The target is the tRNA threonylcarbamoyladenosine biosynthesis protein TsaE from the Parcubacteria group.

Target sequence: MVIDSSGTLDTSRTAHDLAKTIIEKPLKNRAVVVALEGELGAGKTTFVQAFAKTLGVQETLTSPTFVILKHYTLHATRYANLVHIDAYRLKDHIELEKLGIKNLVANPCNIILIEWADRVREILPEDTIYIQMDHIDEKTRKISINQL

Starting nanobody, numbered sequentially along its chain: EVQLVESGGGLVQAGGSLRLFCAASGFTLRGYSVAWLRQAPGKRREWVAYITPLGTPLYADSVRDRFTISRDNAKNTVSLQMNSLKPEDTAIYFCAANNFIVVGPGIDESLFDHWGQGTQVTVSS

Predicted complex (target, then binder):
């Protein structure tokens, strides 16, 4: 990875750096949960794709429009799975519980990436990493990372 | 009670080095981006170095390859190593923090919520 010293950062670099931080730490007693929130068009797709690529996922991730949840096998890290969840279609957290989120969170070999997480915040672990992505202006965005 | 305090400024000859420190009290810098900005006499305050909560550094063109920003979350500090100093580096240096990463073409001082008082760096010829 080459750090851009020209005075700019991009969303892909930020996603890469977060993914590297996660895989360099020892495994926890449960999954690492990353929750994406924020404005439409603020770069969430770019973030998701760069995050997954850093973890070794070779296919392009797209939001699971009808499936809600997709698993990706990881090979080059201590984590075994990336679980990509799109909570947009869920009415509330009860529907995610019916899909077995508690078992997924209990597995320390999972990294769980949830889009539209505000709909299901109530059931997420207290150590969930929240990523808020918003616009500042036409060319400038902000990415807030909580629970690092 | 939330506070940023700069230290390490002083007088140095051209070609010399200084290390600045920014210490936070009353809050943790974990999760915060930190910038160093400087204001030379009669000039606008300008951004010189920036570090994300994830440790990614960014530098203004005028200081690239001479300055190094780093963070130590355990000590709740950010530092700026300044090498190969020039008289044009003479300024009051401020540290500033906000709780997000700026993505885009520039770092605007209006984006920062917490500011230190500044520390003077003087580079003699």
């Amino acid at each position: 990875m080459v750090i851009d010293s020209s005075g700019t950062l991009d969303t892909s670099r930020t996603a890469h750096d977060l993914a590297k931080t996660i895989i360099e730490k020892p495994l926890k007693n449960r999954a690492v949960v990353v929750a994406l929130e924020g404005e439409l068009g603020a770069g969430k797709t770019t973030f998701v794709q760069a995050f997954a690529k850093t973890l070794g996922v070779q296919e392009t991730l797209t939001s699971p429009t009808f499936v809600i949840l997709k698993h990706y096998t990881l090979h080059a890290t201590r984590y075994a799975n990336l679980v990509h969840i799109d909570a947009y279609r869920l009415k509330d957290h009860i529907e995610l519980e019916k899909l077995g989120i508690k078992n997924l969170v209990a597995n320390p070999c999972n990294i769980i990436l949830i889009e539209w997480a505000d709909r299901v915040r109530e059931i997420l672990p207290e150590d969930t990493i929240y990523i808020q992505m918003d616009h500042i202006d036409e060319k400038t965005r902000k990415i807030s990372i909580n629970q690092l | 009670e939330v506070q940023l305090v700069e230290s390490g400024g002083g007088l140095v000859q051209a070609g010399g080095s200084l290390r600045l420190f920014c210490a936070a009290s009353g809050f943790t810098l974990r999760g915060y981006s930190v910038a160093w900005l400087r204001q030379a006499p009669g000039k606008r305050r300008e951004w010189v170095a920036y570090i994300t909560p994830l440790g990614t550094p960014l530098y203004a063109d005028s200081v690239r390859d001479r300055f190094t920003i780093s963070r130590d979350n355990a000590k709740n500090t950010v530092s700026l190593q300044m090498n190969s100093l020039k008289p044009e580096d003479t300024a009051i240096y401020f540290c500033a923090a906000n709780n997000f990463i700026v993505v885009g073409p520039g770092i605007d001082e209006s984006l920062f919520d917490h500011w230190g008082q500044g520390t003077q760096v003087t580079v003699s010829s």

All structures and binding changes here are computational predictions, not measurements.

The F100I form of the binder is predicted to grip the target less tightly than the starting design. F100, in the binder's CDR3, rests against target K142 and S144, whereas the isoleucine mutant cannot be placed with confidence. A flat phenyl ring may cover this strand surface better than a shorter, branched side chain. The starting sequence remains the working design.

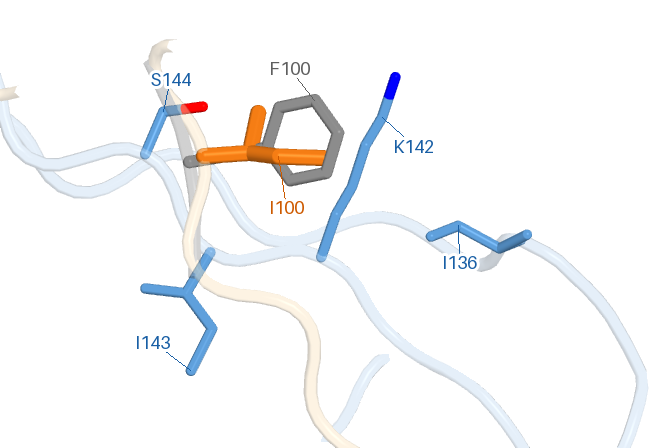
F100I beside target I136, K142, I143 and S144, with the old side chain in gray, the new one in orange and target residues in blue. Each close-up shows one of several predicted models, with close polar atoms joined by dashes; the discussion ignores those that don't recur across predictions.

For the double mutant F100E and P105Q, predicted binding is diminished. In the working design, F100 lies on target K142 and S144, and P105, further along CDR3, meets target K139. The mutant has no reliable bound arrangement, so there is no sign that glutamate pairs with the nearby lysine. The two effects cannot be separated, and neither mutation is kept.

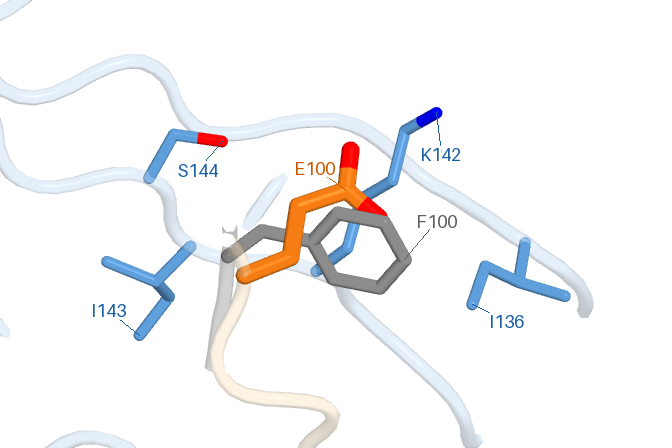
F100E with target I136, K142, I143 and S144.

The P105D mutant's modelled grip is about as tight as before. Aspartate keeps proline's contact with target K139 and adds a main-chain hydrogen bond to it, plausibly because it has the backbone NH that proline lacks. Binder F100 also reaches target I136. These additions bring no clear net gain, and P105 stays.

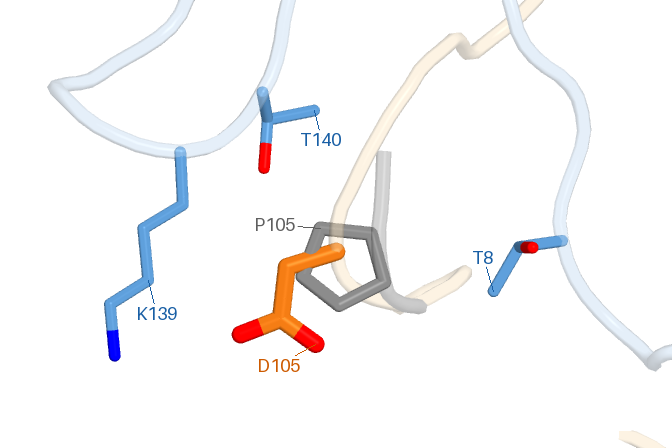
P105D with target T8, K139 and T140.

The N99M mutant, modelled in complex with the target, is seemingly a stronger binder. This CDR3 position only grazes target S144, whether it holds a polar amide or a hydrophobic thioether, so the contacts do not explain the gain. M99 enters the working design.

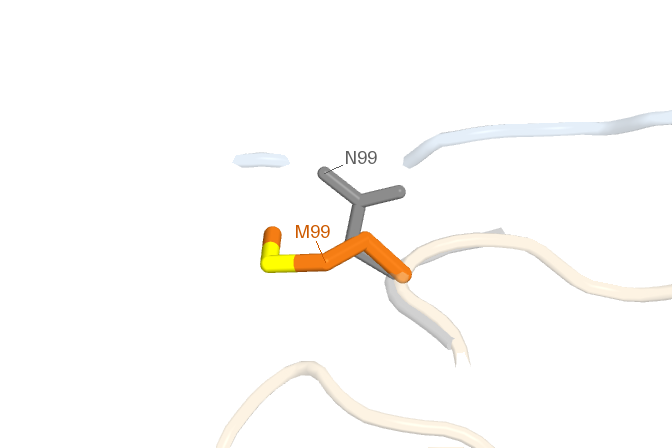
N99M, with no target residue near enough to be drawn.

Together, I101F and G104N leave the binder's predicted hold much looser than the working design's. Both original CDR3 residues make hydrogen bonds between main chains, I101 with target I143 and G104 with target L9. The mutant cannot be docked convincingly. A bulky ring, or a side chain where glycine had none, could disturb these close approaches, and either may be responsible. Both are dropped.

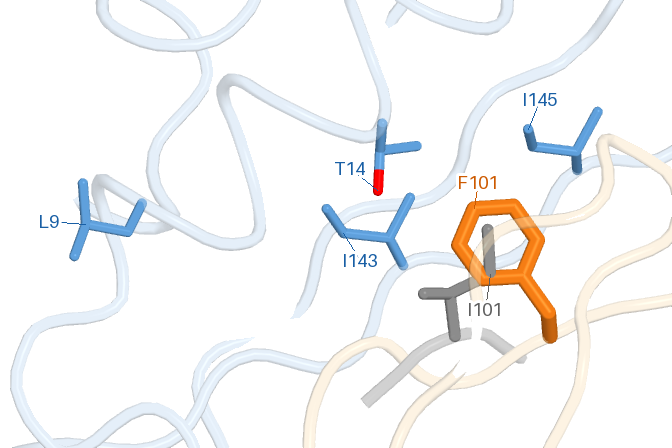
I101F with target L9, T14, I143 and I145.

In silico, the I101Y mutant's affinity declines sharply. Binder I101 pairs its backbone with that of target I143, and with tyrosine there the binding geometry becomes uncertain. This single mutation shows that the position is sensitive in its own right, probably because an aromatic ring does not fit where the two backbones meet. I101 is retained.

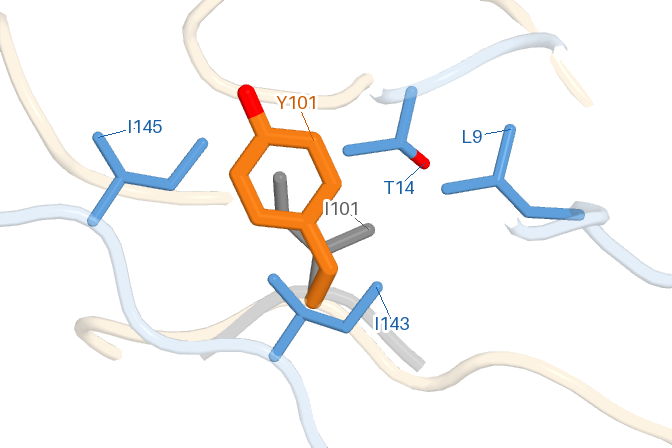
I101Y with target L9, T14, I143 and I145.

The L54W form is expected to grip the target far less tightly. L54, in the binder's CDR2, nestles between target helix residues D17 and L18 and the target's I145 and L148. No dependable complex emerges with tryptophan, whose fused rings may be too large for this mostly hydrophobic site. The working design is unchanged.

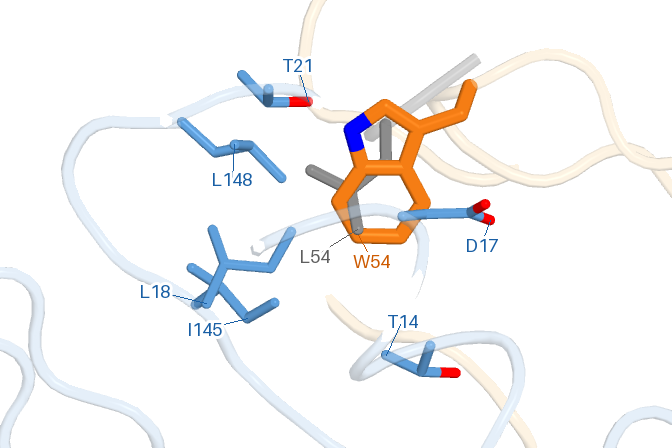
L54W with target T14, D17, L18, T21, I145 and L148.

With G104Y and P105L combined, computed binding is greatly diminished. Binder G104 normally bonds to the backbone of target L9 while P105 leans on target K139, but the mutant's placement is unresolved. Glycine and proline often shape tight turns, so replacing both with larger residues may distort the loop, though their shares of the loss are unknown. Neither is carried forward.

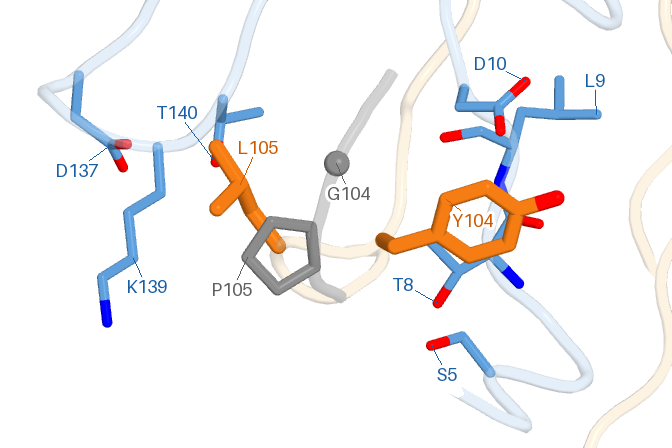
G104Y and P105L, overlaid on the earlier design's pose, with target residues including T8, L9, D10 and K139.

The F100W mutant's predicted grip is looser than before. Tryptophan keeps the contacts with target K142 and S144 and extends to target I136, so lost contacts do not account for the result. Both a smaller and a larger hydrophobic residue fare worse here, which suggests that phenylalanine has the more suitable size and shape. F100 stays.

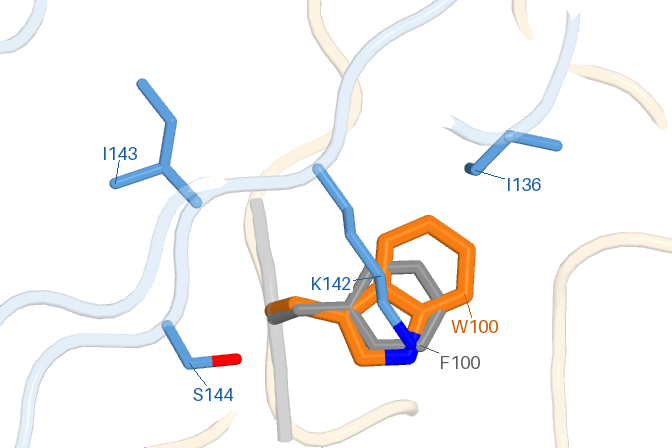
F100W with target I136, K142, I143 and S144.

Modelled with the target, the T52L mutant appears to be a much weaker binder. T52, in CDR2, only brushes target L9, yet leucine leaves the binder without a well-defined position on the target. The small polar threonine may support the loop's shape or occupy a space too tight for leucine. It is retained.

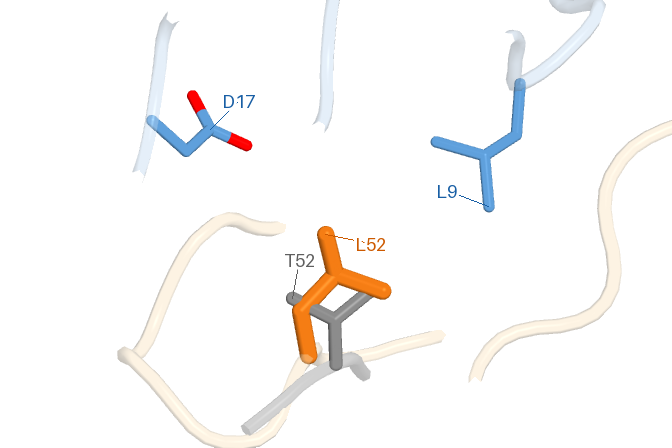
T52L with target L9 and D17.

L54F and I107L together leave the binder's computed hold tighter. F54 touches the same target residues as leucine did: D17, L18, I145 and L148. Position 107, in CDR3, makes no lasting target contact with either side chain, while binder V103 trades its packing against target R141 for target T11. A phenyl ring plausibly fills the site at 54 more fully without tryptophan's bulk, but neither mutation is tested alone. Both join the working design.

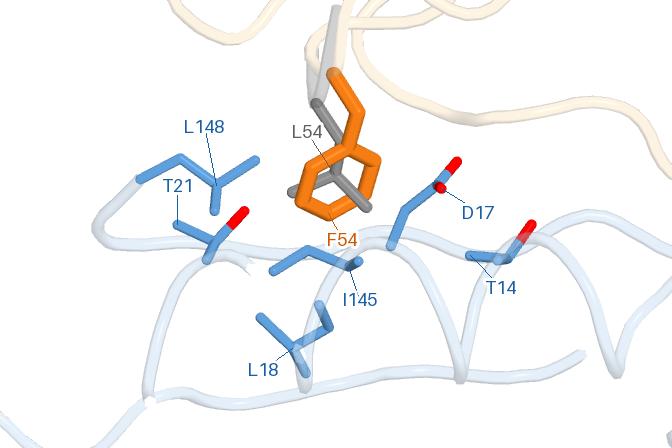
L54F with target T14, D17, L18, T21, I145 and L148.

In silico, the affinity of the mutant carrying M99N and V103L falls far below the working design's. Binder position 99 still only skims target S144. L103, in CDR3, keeps valine's contacts with target D10, T11 and I143 and its backbone bond to target R141, and adds packing against target L9 and R141. Undoing N99M probably costs something, and leucine's extra contacts may reflect crowding, but the loss cannot be assigned to either alone. M99 and V103 stay.

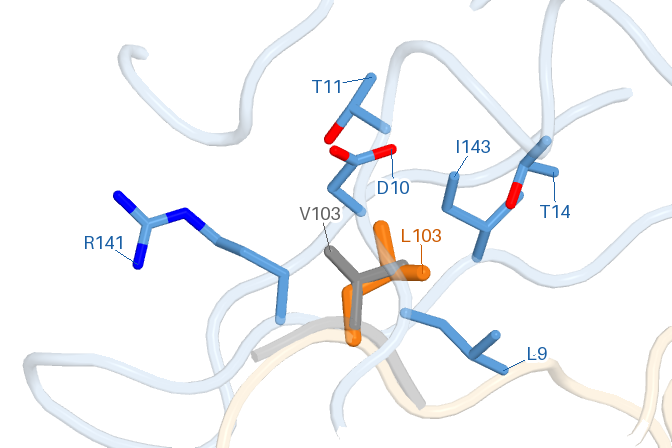
V103L with target L9, D10, T11, T14, R141 and I143.

The form bearing L58F and P105R is predicted to grip far less tightly. L58, in CDR2, lies along target loop residues G7, T8 and L9, and P105 sits against target K139. The mutant's contacts are too uncertain to read. Phenylalanine could crowd the target loop, or arginine could be repelled by the lysine. Both mutations are set aside.

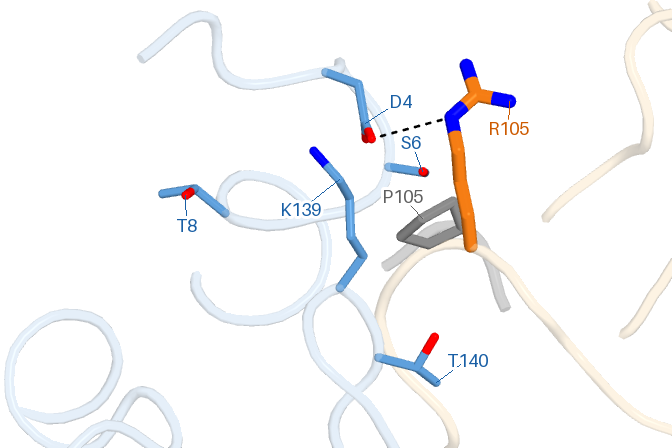
P105R with target D4, S6, T8, K139 and T140.

For mutant F54W, modelled binding is severely diminished. Phenylalanine's fit against target D17, L18, I145 and L148 gives way to a poorly defined complex. Tryptophan now loses to both leucine and phenylalanine here, strengthening the inference that the site has a size limit. F54 remains.

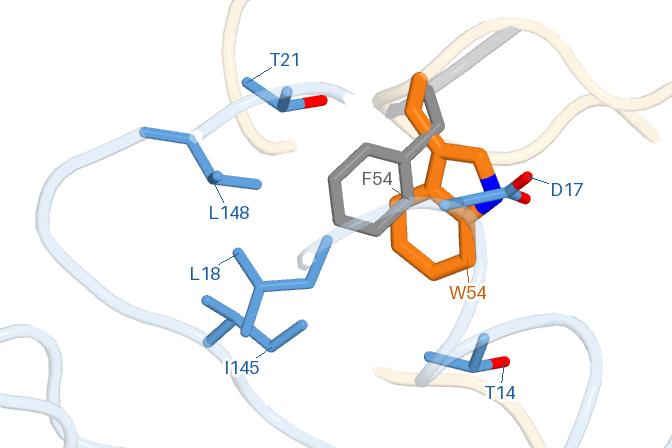
F54W, overlaid on the earlier design's pose, with target T14, D17, L18, T21, I145 and L148.

With T52I and V103M, the expected grip is much looser than before. Binder T52 lightly touches target L9, while V103 sits among target D10, T11 and I143 and bonds to the backbone of target R141. The mutant yields no trustworthy arrangement. The result fits a preference for small side chains at both positions without isolating either, and neither mutation is kept.

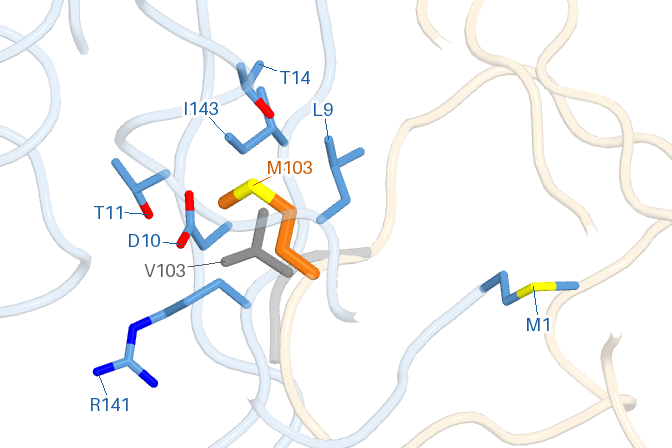
V103M with target residues including D10, T11, R141 and I143.

The D108R mutant, modelled in the complex, is seemingly a stronger binder. Aspartate at this CDR3 position has no consistent partner on the target, whereas arginine forms a salt bridge with target D137. Binder V103 also regains its packing against target R141. The gain likely comes from replacing a short acidic side chain with a long basic one that can reach the target's carboxylate. R108 is carried forward.

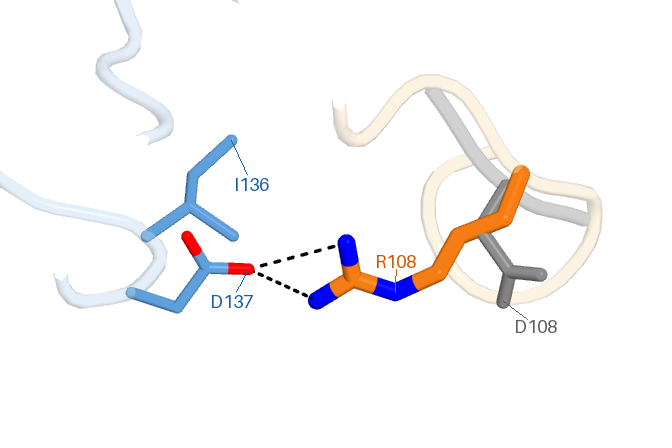
D108R with target I136 and D137.

The best design carries L54F, N99M, I107L and D108R. It has a confidently modelled interface and is predicted to bind far better than the starting nanobody.

Final sequence: EVQLVESGGGLVQAGGSLRLFCAASGFTLRGYSVAWLRQAPGKRREWVAYITPFGTPLYADSVRDRFTISRDNAKNTVSLQMNSLKPEDTAIYFCAANMFIVVGPGLRESLFDHWGQGTQVTVSS

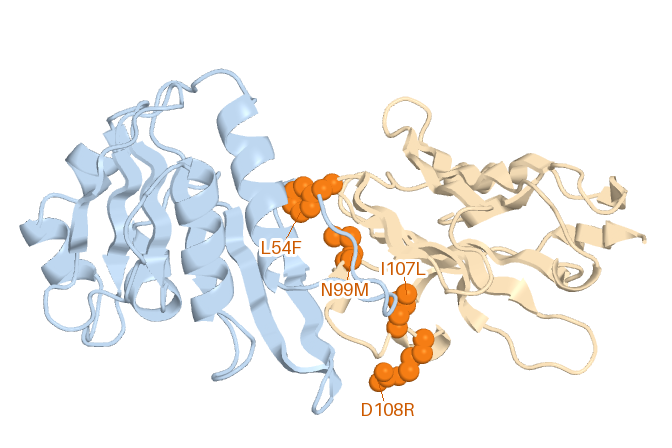
The whole final complex, with the target in pale blue, the binder in pale orange and the side chains that differ from the start as orange spheres.

The predictions favor a binder whose CDR3 lies backbone to backbone with the target, with I101, V103 and G104 bonded to target I143, R141 and L9, respectively. They support keeping isoleucine at 101 and, on evidence from double mutants only, valine at 103 and glycine at 104. Around this core they favor phenylalanine at 100 over target K142 and S144, arginine at 108 opposite target D137, and methionine at 99 for reasons that remain unclear. Binder position 105 accepts proline or aspartate beside target K139.

In CDR2, the favored arrangement has a medium-sized hydrophobic residue at 54 against target L18, I145 and L148, the best being phenylalanine accompanied by L107 in CDR3. It also keeps threonine at 52, binder Y50 and L58 on target L9, and binder T56 hydrogen-bonded to target D17. The predictions argue against tryptophan at 54 or 100, isoleucine at 100, tyrosine at 101 and leucine at 52, and suggest caution with added bulk at 58, 103 and 104, even where it brings more contact.